Designing a minibinder for a Desulfobulbales response regulator receiver domain

This site poses a mixed chemical problem. An exposed strand offers backbone groups that need hydrogen-bond partners, while the helix beside it places greasy side chains among serines and a glutamate. A binder has to cover the nonpolar surface without stranding the polar groups.

The target is a response regulator receiver domain-containing protein from Desulfobulbales, possibly just one domain of it: MSQKRILVVDDAPINLELLVGLLEEKYEVAAASTGDAALQIAQSTNPPDLILLDIVMPGKDGREVCRMLKADIATAHIPIVFFSGKASDEECDHCMELGGIAYLKKPVDAVSLFSICEIILPNKVDGVEQNIPVSSCKTKNSENLSVD

The starting binder, our first parent, has 69 residues: SNMYLPDALLDVLLRVLINIRAGNDKEARRVAEEAGYDFEKIRKFLYMINNDPGFEDVREQLERYRRRQ

Predicted starting complex, target first:
């Protein structure tokens, strides 16, 4: 089975080591310590399927990296999850306006990290409806998922 | 609080949840897959939202989005 590839971008080596160590069990992981390195990897012949992007970095910060990736038709499709030590609503809203698919507050726990990676990363065909198998299975394992 | 989701994803989650509750699993699957998500992964994520205390912030976001609809 081909393994999905995640690019982790953070200027702090300890954060990179932590995230790589967590993710390597399930994903192919590339690491970048600068915005320029992140752009180079995303624009390469082996681009990531998902980018985990720290906001605060020297030079090109994560918001500028995201803006550049979303403005380039070759990379605009790659989902971006932001990481931040800040938790302001304004920062979160700005990241979503730039095109982020999720925003995670540091420190990031493994369950949250894998949960968002799993729903974002495609399993099968990235295409829509064409040849989507008609499932006869009903979700009988689904408990009552309502608020009550 | 550790995860914040955009309204587009909250909308998919809500529409899938509504259809699961109504027993419309075929439509729930179509909604998820039309939006580009794997249905089984969305269903698992919804289960965690409803049952895992670590996901209360996401549960609150989903509830707030629901009330705005």
């Amino acid at each position: 089975m081909s393994q999905k590839r995640i690019l982790v971008v953070d200027d702090a080596p300890i954060n990179l080591e932590l995230l790589v160590g967590l993710l390597e069990e399930k994903y192919e992981v590339a690491a970048a310590s600068t915005g320029d390195a992140a752009l180079q990897i995303a624009q390469s012949t082996n681009p990531p399927d998902l980018i985990l992007l720290d906001i605060v970095m020297p030079g090109k910060d994560g918001r500028e990296v995201c803006r550049m990736l979303k403005a380039d038709i070759a990379t605009a499709h790659i989902p971006i999850v932001f990481f931040s030590g800040k938790a302001s609503d304004e920062e979160c809203d700005h990241c979503m306006e730039l095109g982020g698919i999720a925003y995670l507050k540091k420190p990031v726990d493994a369950v949250s990290l894998f949960s968002i990676c799993e729903i974002i990363l495609p399993n099968k065909v990235d295409g829509v409806e064409q040849n989507i198998p008609v499932s006869s299975c009903k979700t009988k394992n689904s408990e009552n998922l309502s608020v009550d | 609080s550790n995860m914040y989701l955009p309204d587009a994803l909250l909308d998919v989650l809500l529409r899938v949840l509504i259809n699961i509750r109504a027993g419309n699993d075929k439509e729930a699957r179509r909604v998820a897959e039309e939006a580009g998500y794997d249905f089984e992964k969305i269903r698992k994520f919804l289960y965690m939202i409803n049952n895992d205390p670590g996901f209360e912030d996401v549960r609150e976001q989903l509830e707030r989005y629901r009330r705005r609809q």

All structures and binding outcomes here are computed by a model, and none is measured. Substitutions are always in the binder, and each design is compared with its parent, the best sequence so far.

Q: Design 1 makes Lys41Tyr and Asn50Leu in helix 3. Lys41 hydrogen-bonds to target Asn123 and the backbone of Glu118 and Leu121, and lies against Ile119; Asn50 has no steady partner. Is the pair likely to harm binding?

A: Yes, predicted binding is far worse. No reliable complex emerges, so there are no new contacts to explain the loss or assign blame.

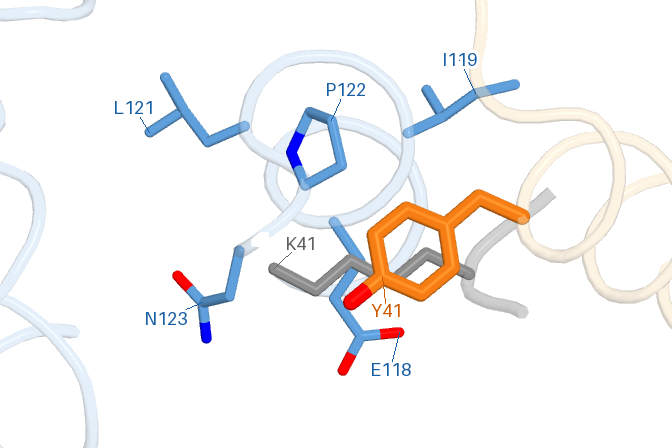
Lys41Tyr near target Glu118, Ile119 and Asn123, with the old side chain gray, the new one orange and target residues blue. Throughout, dashed lines are the polar contacts of just the one model drawn; only those that persist from model to model count as bonds in the text.

Q: Design 2 pairs Lys41Tyr with Pro6Ser, replacing a loop proline that rests on target Met96 and Ile101. Would these be worth keeping?

A: Yes, predicted binding improves greatly, and this becomes the parent. The pose shifts: Ser6 hydrogen-bonds to the backbone of target Ile101, binder Leu9 reaches that residue too, and Tyr41 lies on target Glu118 and Pro122. Serine has the backbone NH that proline lacks, which plausibly extends the strand pairing, though neither substitution is tested alone.

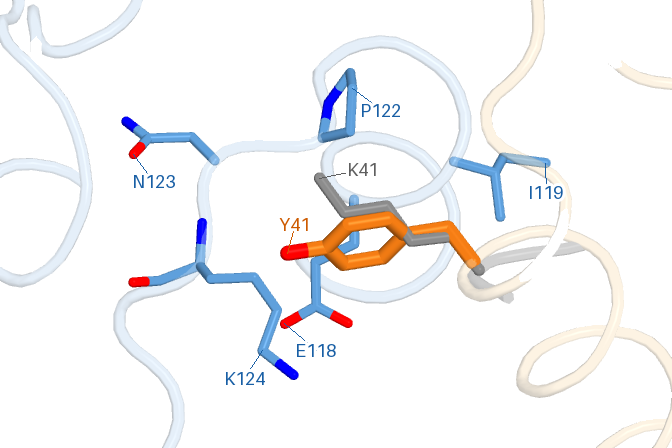
Lys41Tyr near target Glu118 and Pro122, with the old binder laid onto the new pose.

Q: Design 3 makes Asp38Glu and Asn50Leu. Loop residue Asp38 touches target Pro122, while Asn50 has no regular contact. Does the variant lose or gain affinity?

A: It is predicted to gain, and both substitutions carry forward. Glu38 still touches target Pro122, and Leu50 only grazes Leu145, so the contacts leave the gain unexplained.

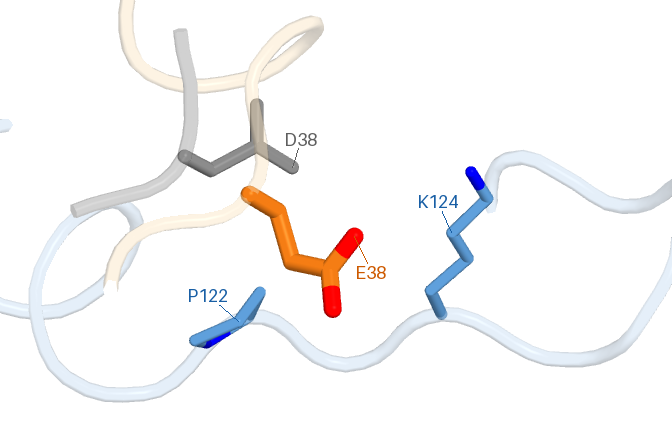
Asp38Glu beside target Pro122 and Lys124.

Q: Design 4 makes Tyr41Lys and Arg43Lys in helix 3. Tyr41 covers target Glu118, Ile119 and Pro122; Arg43 has no lasting partner. How does it compare with the parent?

A: It probably matches the parent, which stays. In a shifted pose, Lys41 hydrogen-bonds to target Asn123 and the Leu121 backbone, while Lys43 brushes Leu145. Polar bonds may compensate for the ring's packing, hinting that Ser6 mattered more than Tyr41 in design 2.

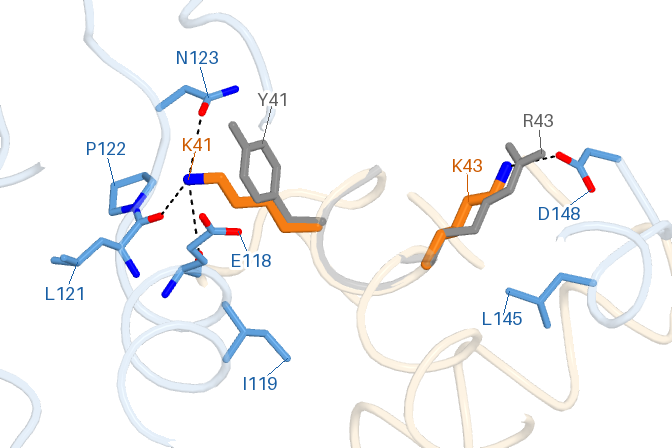
Tyr41Lys and Arg43Lys with target Leu121, Asn123 and Leu145.

Q: Design 5 makes Tyr4Asn, Leu5Ile, Tyr47Phe and Phe55Tyr. In the binder's strand, Tyr4 lies on target Cys92 and Tyr103, pairing with the latter's backbone, and Leu5 skims the area around Ile101. Tyr47 has no steady contact, and loop residue Phe55 touches target Val111. What do these do to binding?

A: They weaken predicted binding sharply. Asn4 keeps target Tyr103 but loses Cys92, Ile5 changes little, Phe47 reaches Cys137, and Tyr55 trades Val111 for a hydrogen bond to Ser115. Reduced nonpolar cover at positions 4 and 55 is one possible cause.

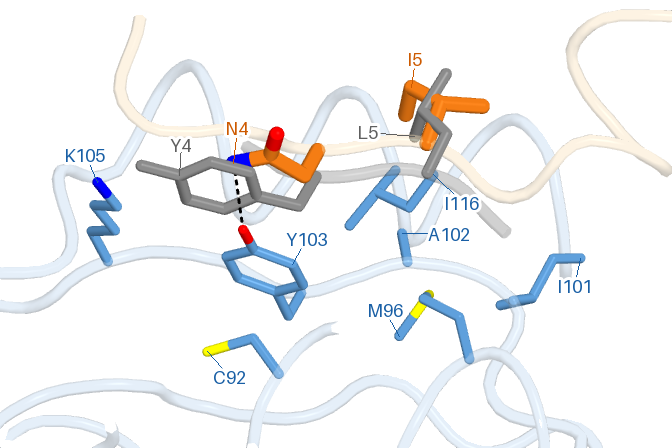
Tyr4Asn and Leu5Ile with target Cys92, Ile101 and Tyr103.

Q: Design 6 makes Tyr4Leu, Arg21Glu, Tyr37Asn and Leu50Val. Tyr4 sits on target Cys92 and Tyr103; the others lightly touch Val147 (Arg21), Ile101 and Ile119 (Tyr37), and Leu145 (Leu50). How does recognition change?

A: Modelled recognition worsens greatly. The pose moves, and Leu4 keeps target Cys92 and the backbone pairing but stops packing against Tyr103. Asn37 bonds to the target Ile119 backbone, while Glu21 and Val50 find no partners. Position 4 may prefer a ring, though four changes obscure the cause.

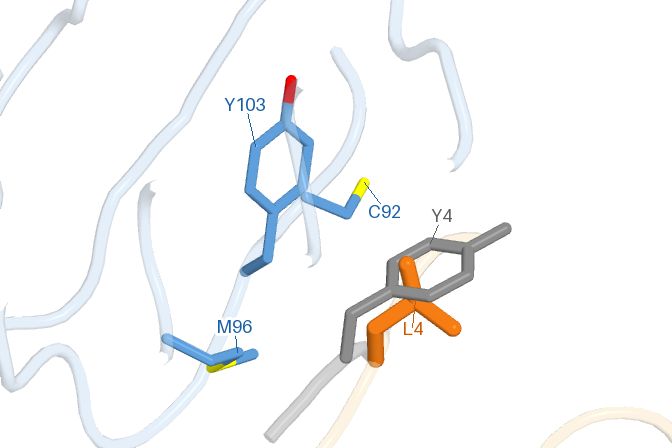
Tyr4Leu with target Cys92, Met96 and Tyr103.

Q: Design 7 makes Met3Tyr and Lys44Phe. Strand residue Met3 rests on target Leu104, and Lys44 in helix 3 forms a salt bridge with target Glu118. Is harm to binding likely?

A: Yes, a large loss is predicted, with no dependable pose. A rigid ring may fit poorly where flexible methionine sat, and phenylalanine cannot form the salt bridge; either could contribute.

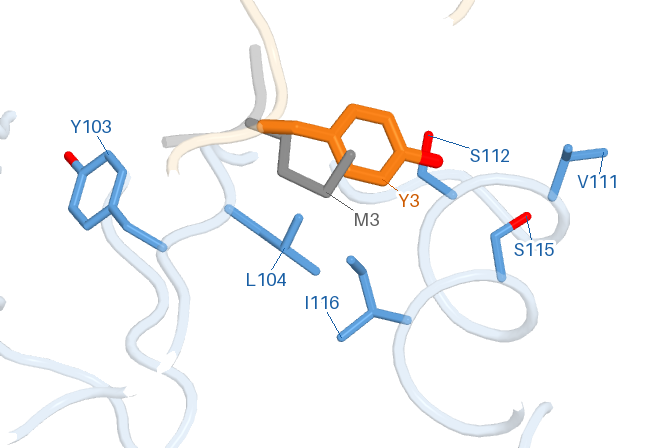
Met3Tyr near target Leu104, Ser112 and Ile116.

Q: Design 8 makes Tyr4Phe and Lys44Trp, changing the ring on target Cys92 and Tyr103 and the lysine paired with Glu118. Are they worth adopting?

A: Not especially; predicted binding barely changes, and the parent stays. Phe4 keeps the backbone pairing and lies on target Tyr103 and Lys105, while Trp44 spreads across Ser115, Ile119, Pro133 and Cys137. The hydroxyl of Tyr4 seems dispensable, and broad packing may replace the salt bridge.

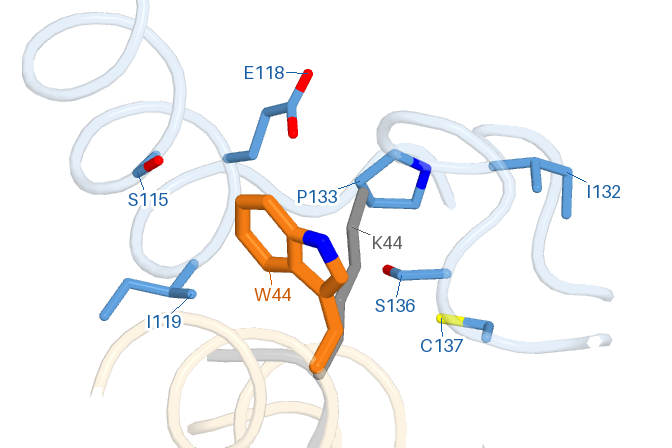
Lys44Trp with target Ser115, Glu118, Ile119, Pro133 and Cys137.

Q: Design 9 makes Leu9Ala and Tyr41Arg. Leu9 in helix 1 bridges target Ile101 and Ile119, and Tyr41 covers Glu118, Ile119 and Pro122. Is affinity lost or gained?

A: Much is lost in the prediction. Ala9 scarcely reaches target Ile101, while Arg41 hydrogen-bonds to Asn123 and the Glu118 and Leu121 backbone. Since lysine makes similar bonds harmlessly in design 4, the shrunken side chain at position 9 is the likelier cause.

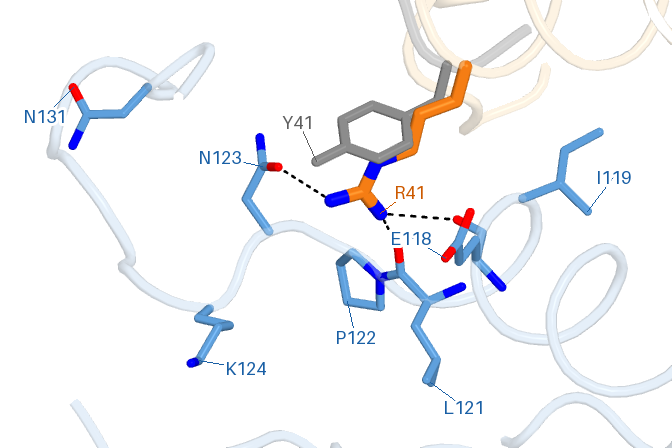
Tyr41Arg with target Glu118, Leu121 and Asn123.

Q: Design 10 makes Asn2Gly, Lys26Ala, Ala32Thr and Tyr47Gly. Asn2 touches target Lys105 and pairs with its backbone; the other three, in helices 2 and 3, lack steady contacts. How does it fare against the parent?

A: It probably outperforms the parent, and all four carry forward. Gly2 keeps the backbone bond, Gly47 brushes target Ile132 and Val134, and binder Met3 regains Ser112. Ala26 and Thr32 make no steady contact. These small differences do not clearly explain the gain.

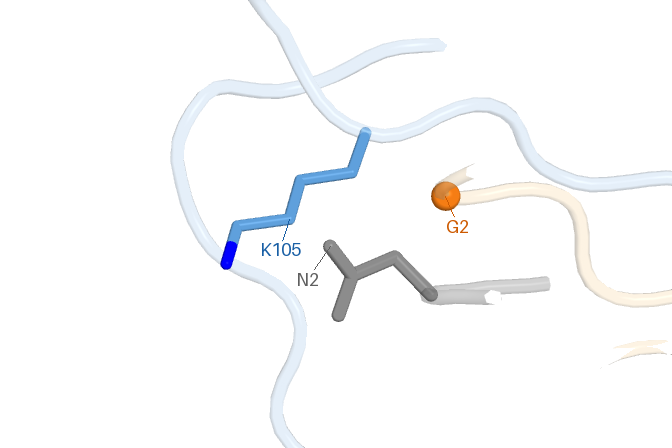
Asn2Gly beside target Lys105.

Q: Design 11 makes Leu9Ser and Tyr37Ala. Both original residues lean on target Ile119, and Leu9 also on Ile101. What happens to binding?

A: Predicted binding weakens severely, and no credible pose is found. Both substitutions remove carbon from around target Ile119, consistent with a need for nonpolar bulk there, as design 9 also suggests.

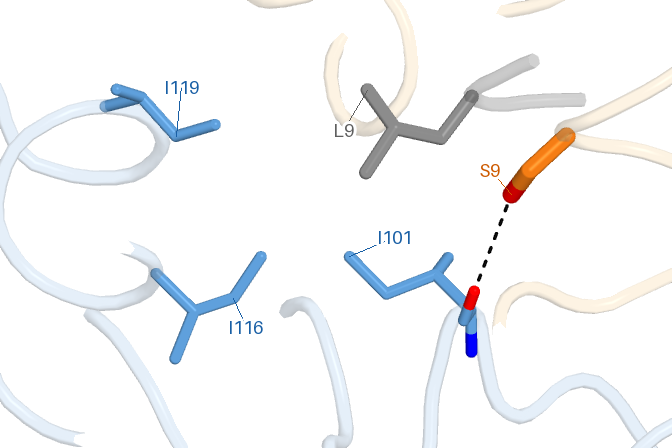
Leu9Ser near target Ile101, Ile116 and Ile119.

Q: Design 12 makes Met3Tyr, Glu40Leu, Ile42Leu and Leu50Ala. Met3 contacts target Leu104, Ser112 and Ile116. From helix 3, Glu40 touches target Glu129, Ile42 meets Ile119, and Leu50 grazes Val134 and Leu145. How is recognition altered?

A: It is predicted to be far worse. Tyr3 adds hydrogen bonds to target Ser115 and the Ser112 and Ile116 backbone, but no longer packs against Ile116. Leu42 nearly loses target Ile119, Leu40 meets Val128 and Gln130, and Ala50 meets Cys137. The new bonds may not repay the lost isoleucine packing.

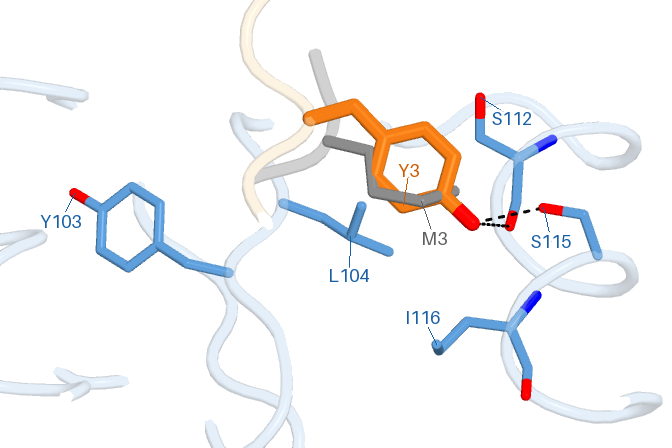
Met3Tyr with target Leu104, Ser112, Ser115 and Ile116.

Q: Design 13 makes Met3Trp and Tyr4His. Met3 lies on target Leu104, Ser112 and Ile116, and Tyr4 on Ala87, Cys92 and Tyr103. Are these likely to hurt binding?

A: Yes, the predicted decline is large. Trp3 keeps those partners and adds target Val81, Ala102 and Tyr103, but His4 gives up Ala87 and Cys92, and binder Phe55 leaves Val111. Tryptophan may crowd the site, or histidine may be too polar; extra contacts need not mean a better fit.

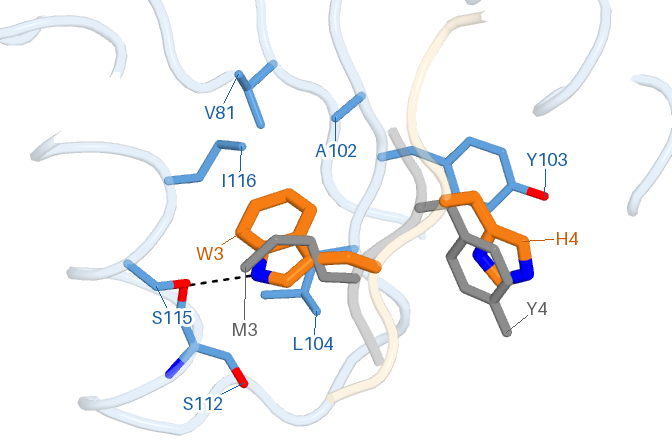
Met3Trp and Tyr4His with target Val81, Tyr103, Leu104 and Ile116.

Q: Design 14 makes Asn51Tyr and Arg66Thr. Asn51 in helix 3 hydrogen-bonds to the target Pro133 backbone, and Arg66 in helix 4 touches Leu145. Would they be worth keeping?

A: Not particularly; computed binding is about level, and the parent stays. The pose shifts, Tyr51 skims target Val147 and Asp148, and Thr66 has no partner. The original contacts appear to contribute little.

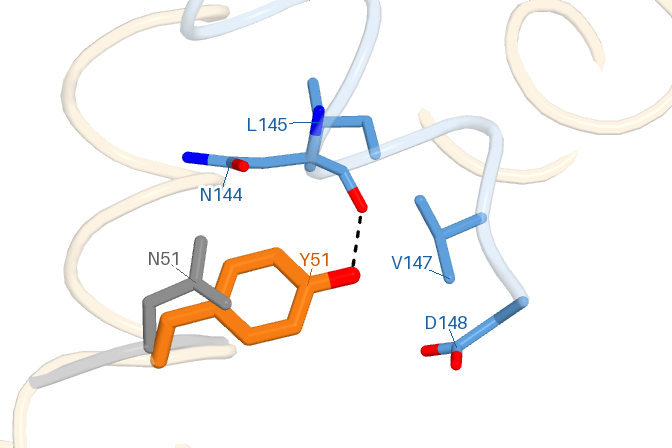
Asn51Tyr near target Val147 and Asp148, with the old binder laid onto the new pose.

Q: Design 15 makes Leu17Tyr in helix 1 and Leu62Ile in helix 4, where both leucines touch target Leu145. Does affinity fall or rise?

A: Neither, in the prediction, so the parent stays. Both new residues still contact target Leu145, suggesting that this loop accepts varied nonpolar shapes.

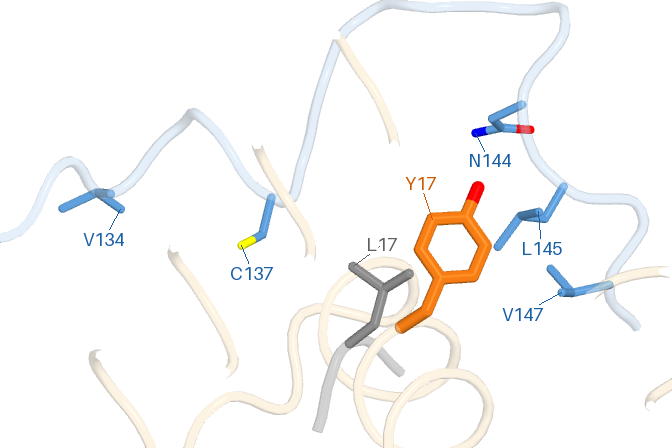
Leu17Tyr with target Asn144, Leu145 and Val147.

Q: Design 16 makes Ala22Ser and Phe55Leu. Ala22 in helix 1 has no steady contact, and Phe55 rests on target Val111. How does it measure up to the parent?

A: It probably underperforms the parent. Leu55 misses target Val111 and only brushes Ser112, while Ser22 remains unpartnered. Binder Met3 and Met48 also lose target Ile116 and Ser115, respectively. Leucine may lack the reach to cover this end of the target helix.

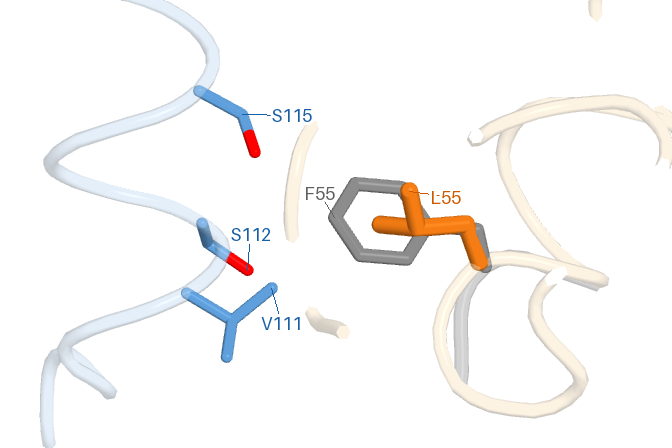
Phe55Leu with target Val111, Ser112 and Ser115.

Q: Design 17 makes Met3Trp, Tyr4Trp, Tyr41Arg and Arg43Tyr. Met3 and Tyr4 flank the strand pairing at target Leu104 and Tyr103. Tyr41 spans target Glu118, Ile119, Pro122, Asn123 and Val128, and Arg43 grazes the region around Val134. What is the effect on binding?

A: Predicted binding weakens greatly. Both tryptophans keep the old contacts and add more, and Tyr43 gains target Val134 and Cys137. However, Arg41 makes only glancing contact, and binder Ile42 and Met48 leave target Ile119 and Ser115. Added bulk may unseat helix 3, though no single substitution can be blamed.

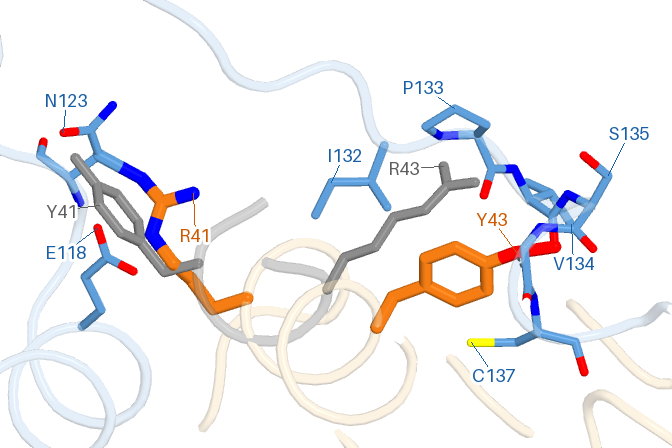
Tyr41Arg and Arg43Tyr with target Glu118, Asn123, Val134 and Cys137.

Q: Design 18 makes Glu40His and Phe45Ala in helix 3. Glu40 touches target Glu129, and Phe45 covers Ser115 and Ile119. How does recognition respond?

A: Modelled recognition is far worse. His40 has no partner, and Ala45 keeps only target Ile119. Binder Tyr41 and Ile42 lose that residue, and Met48 loses target Ser115, suggesting that the phenylalanine ring supports the whole patch.

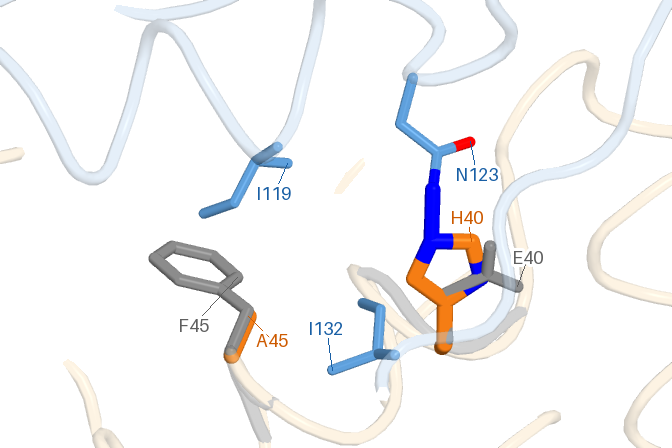
Glu40His and Phe45Ala near target Ile119, Asn123 and Ile132, with the old binder laid onto the new pose.

The best overall is design 10, predicted to bind far better than the start through a confidently modelled interface. It carries Asn2Gly, Pro6Ser, Lys26Ala, Ala32Thr, Asp38Glu, Lys41Tyr, Tyr47Gly and Asn50Leu.

Its sequence is: SGMYLSDALLDVLLRVLINIRAGNDAEARRVTEEAGYEFEYIRKFLGMILNDPGFEDVREQLERYRRRQ

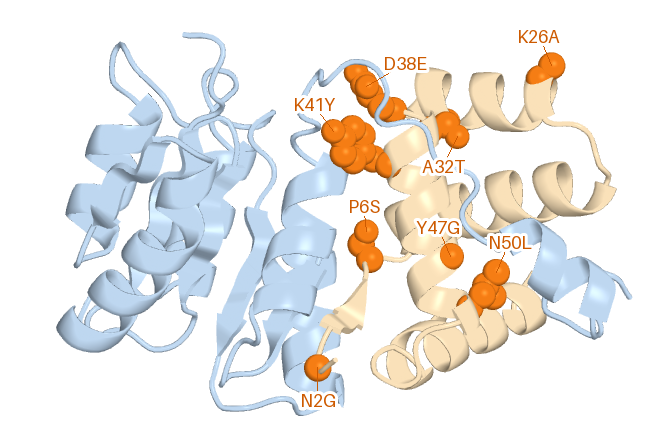
The whole final complex, with the target pale blue, the binder pale orange and side chains that differ from the start as orange spheres.

For this target, the predictions favor backbone pairing from binder positions 2, 4 and 6 to target Lys105, Tyr103 and Ile101, with serine rather than proline at 6. They favor flexible methionine at 3, against target Leu104 and Ile116, and tyrosine or phenylalanine at 4. On the target helix they favor nonpolar bulk: Leu9, Tyr37, Ile42 and Phe45 around target Ile119, and Phe55 on Val111. Position 41 appears to accept tyrosine or lysine, position 44 lysine or tryptophan, and contacts with the target's Leu145 loop seem forgiving.

The predictions argue against large rings at 3, small side chains at 9 or 45, and trading nonpolar packing for extra hydrogen bonds. Because every design combines substitutions, each of these preferences remains an inference.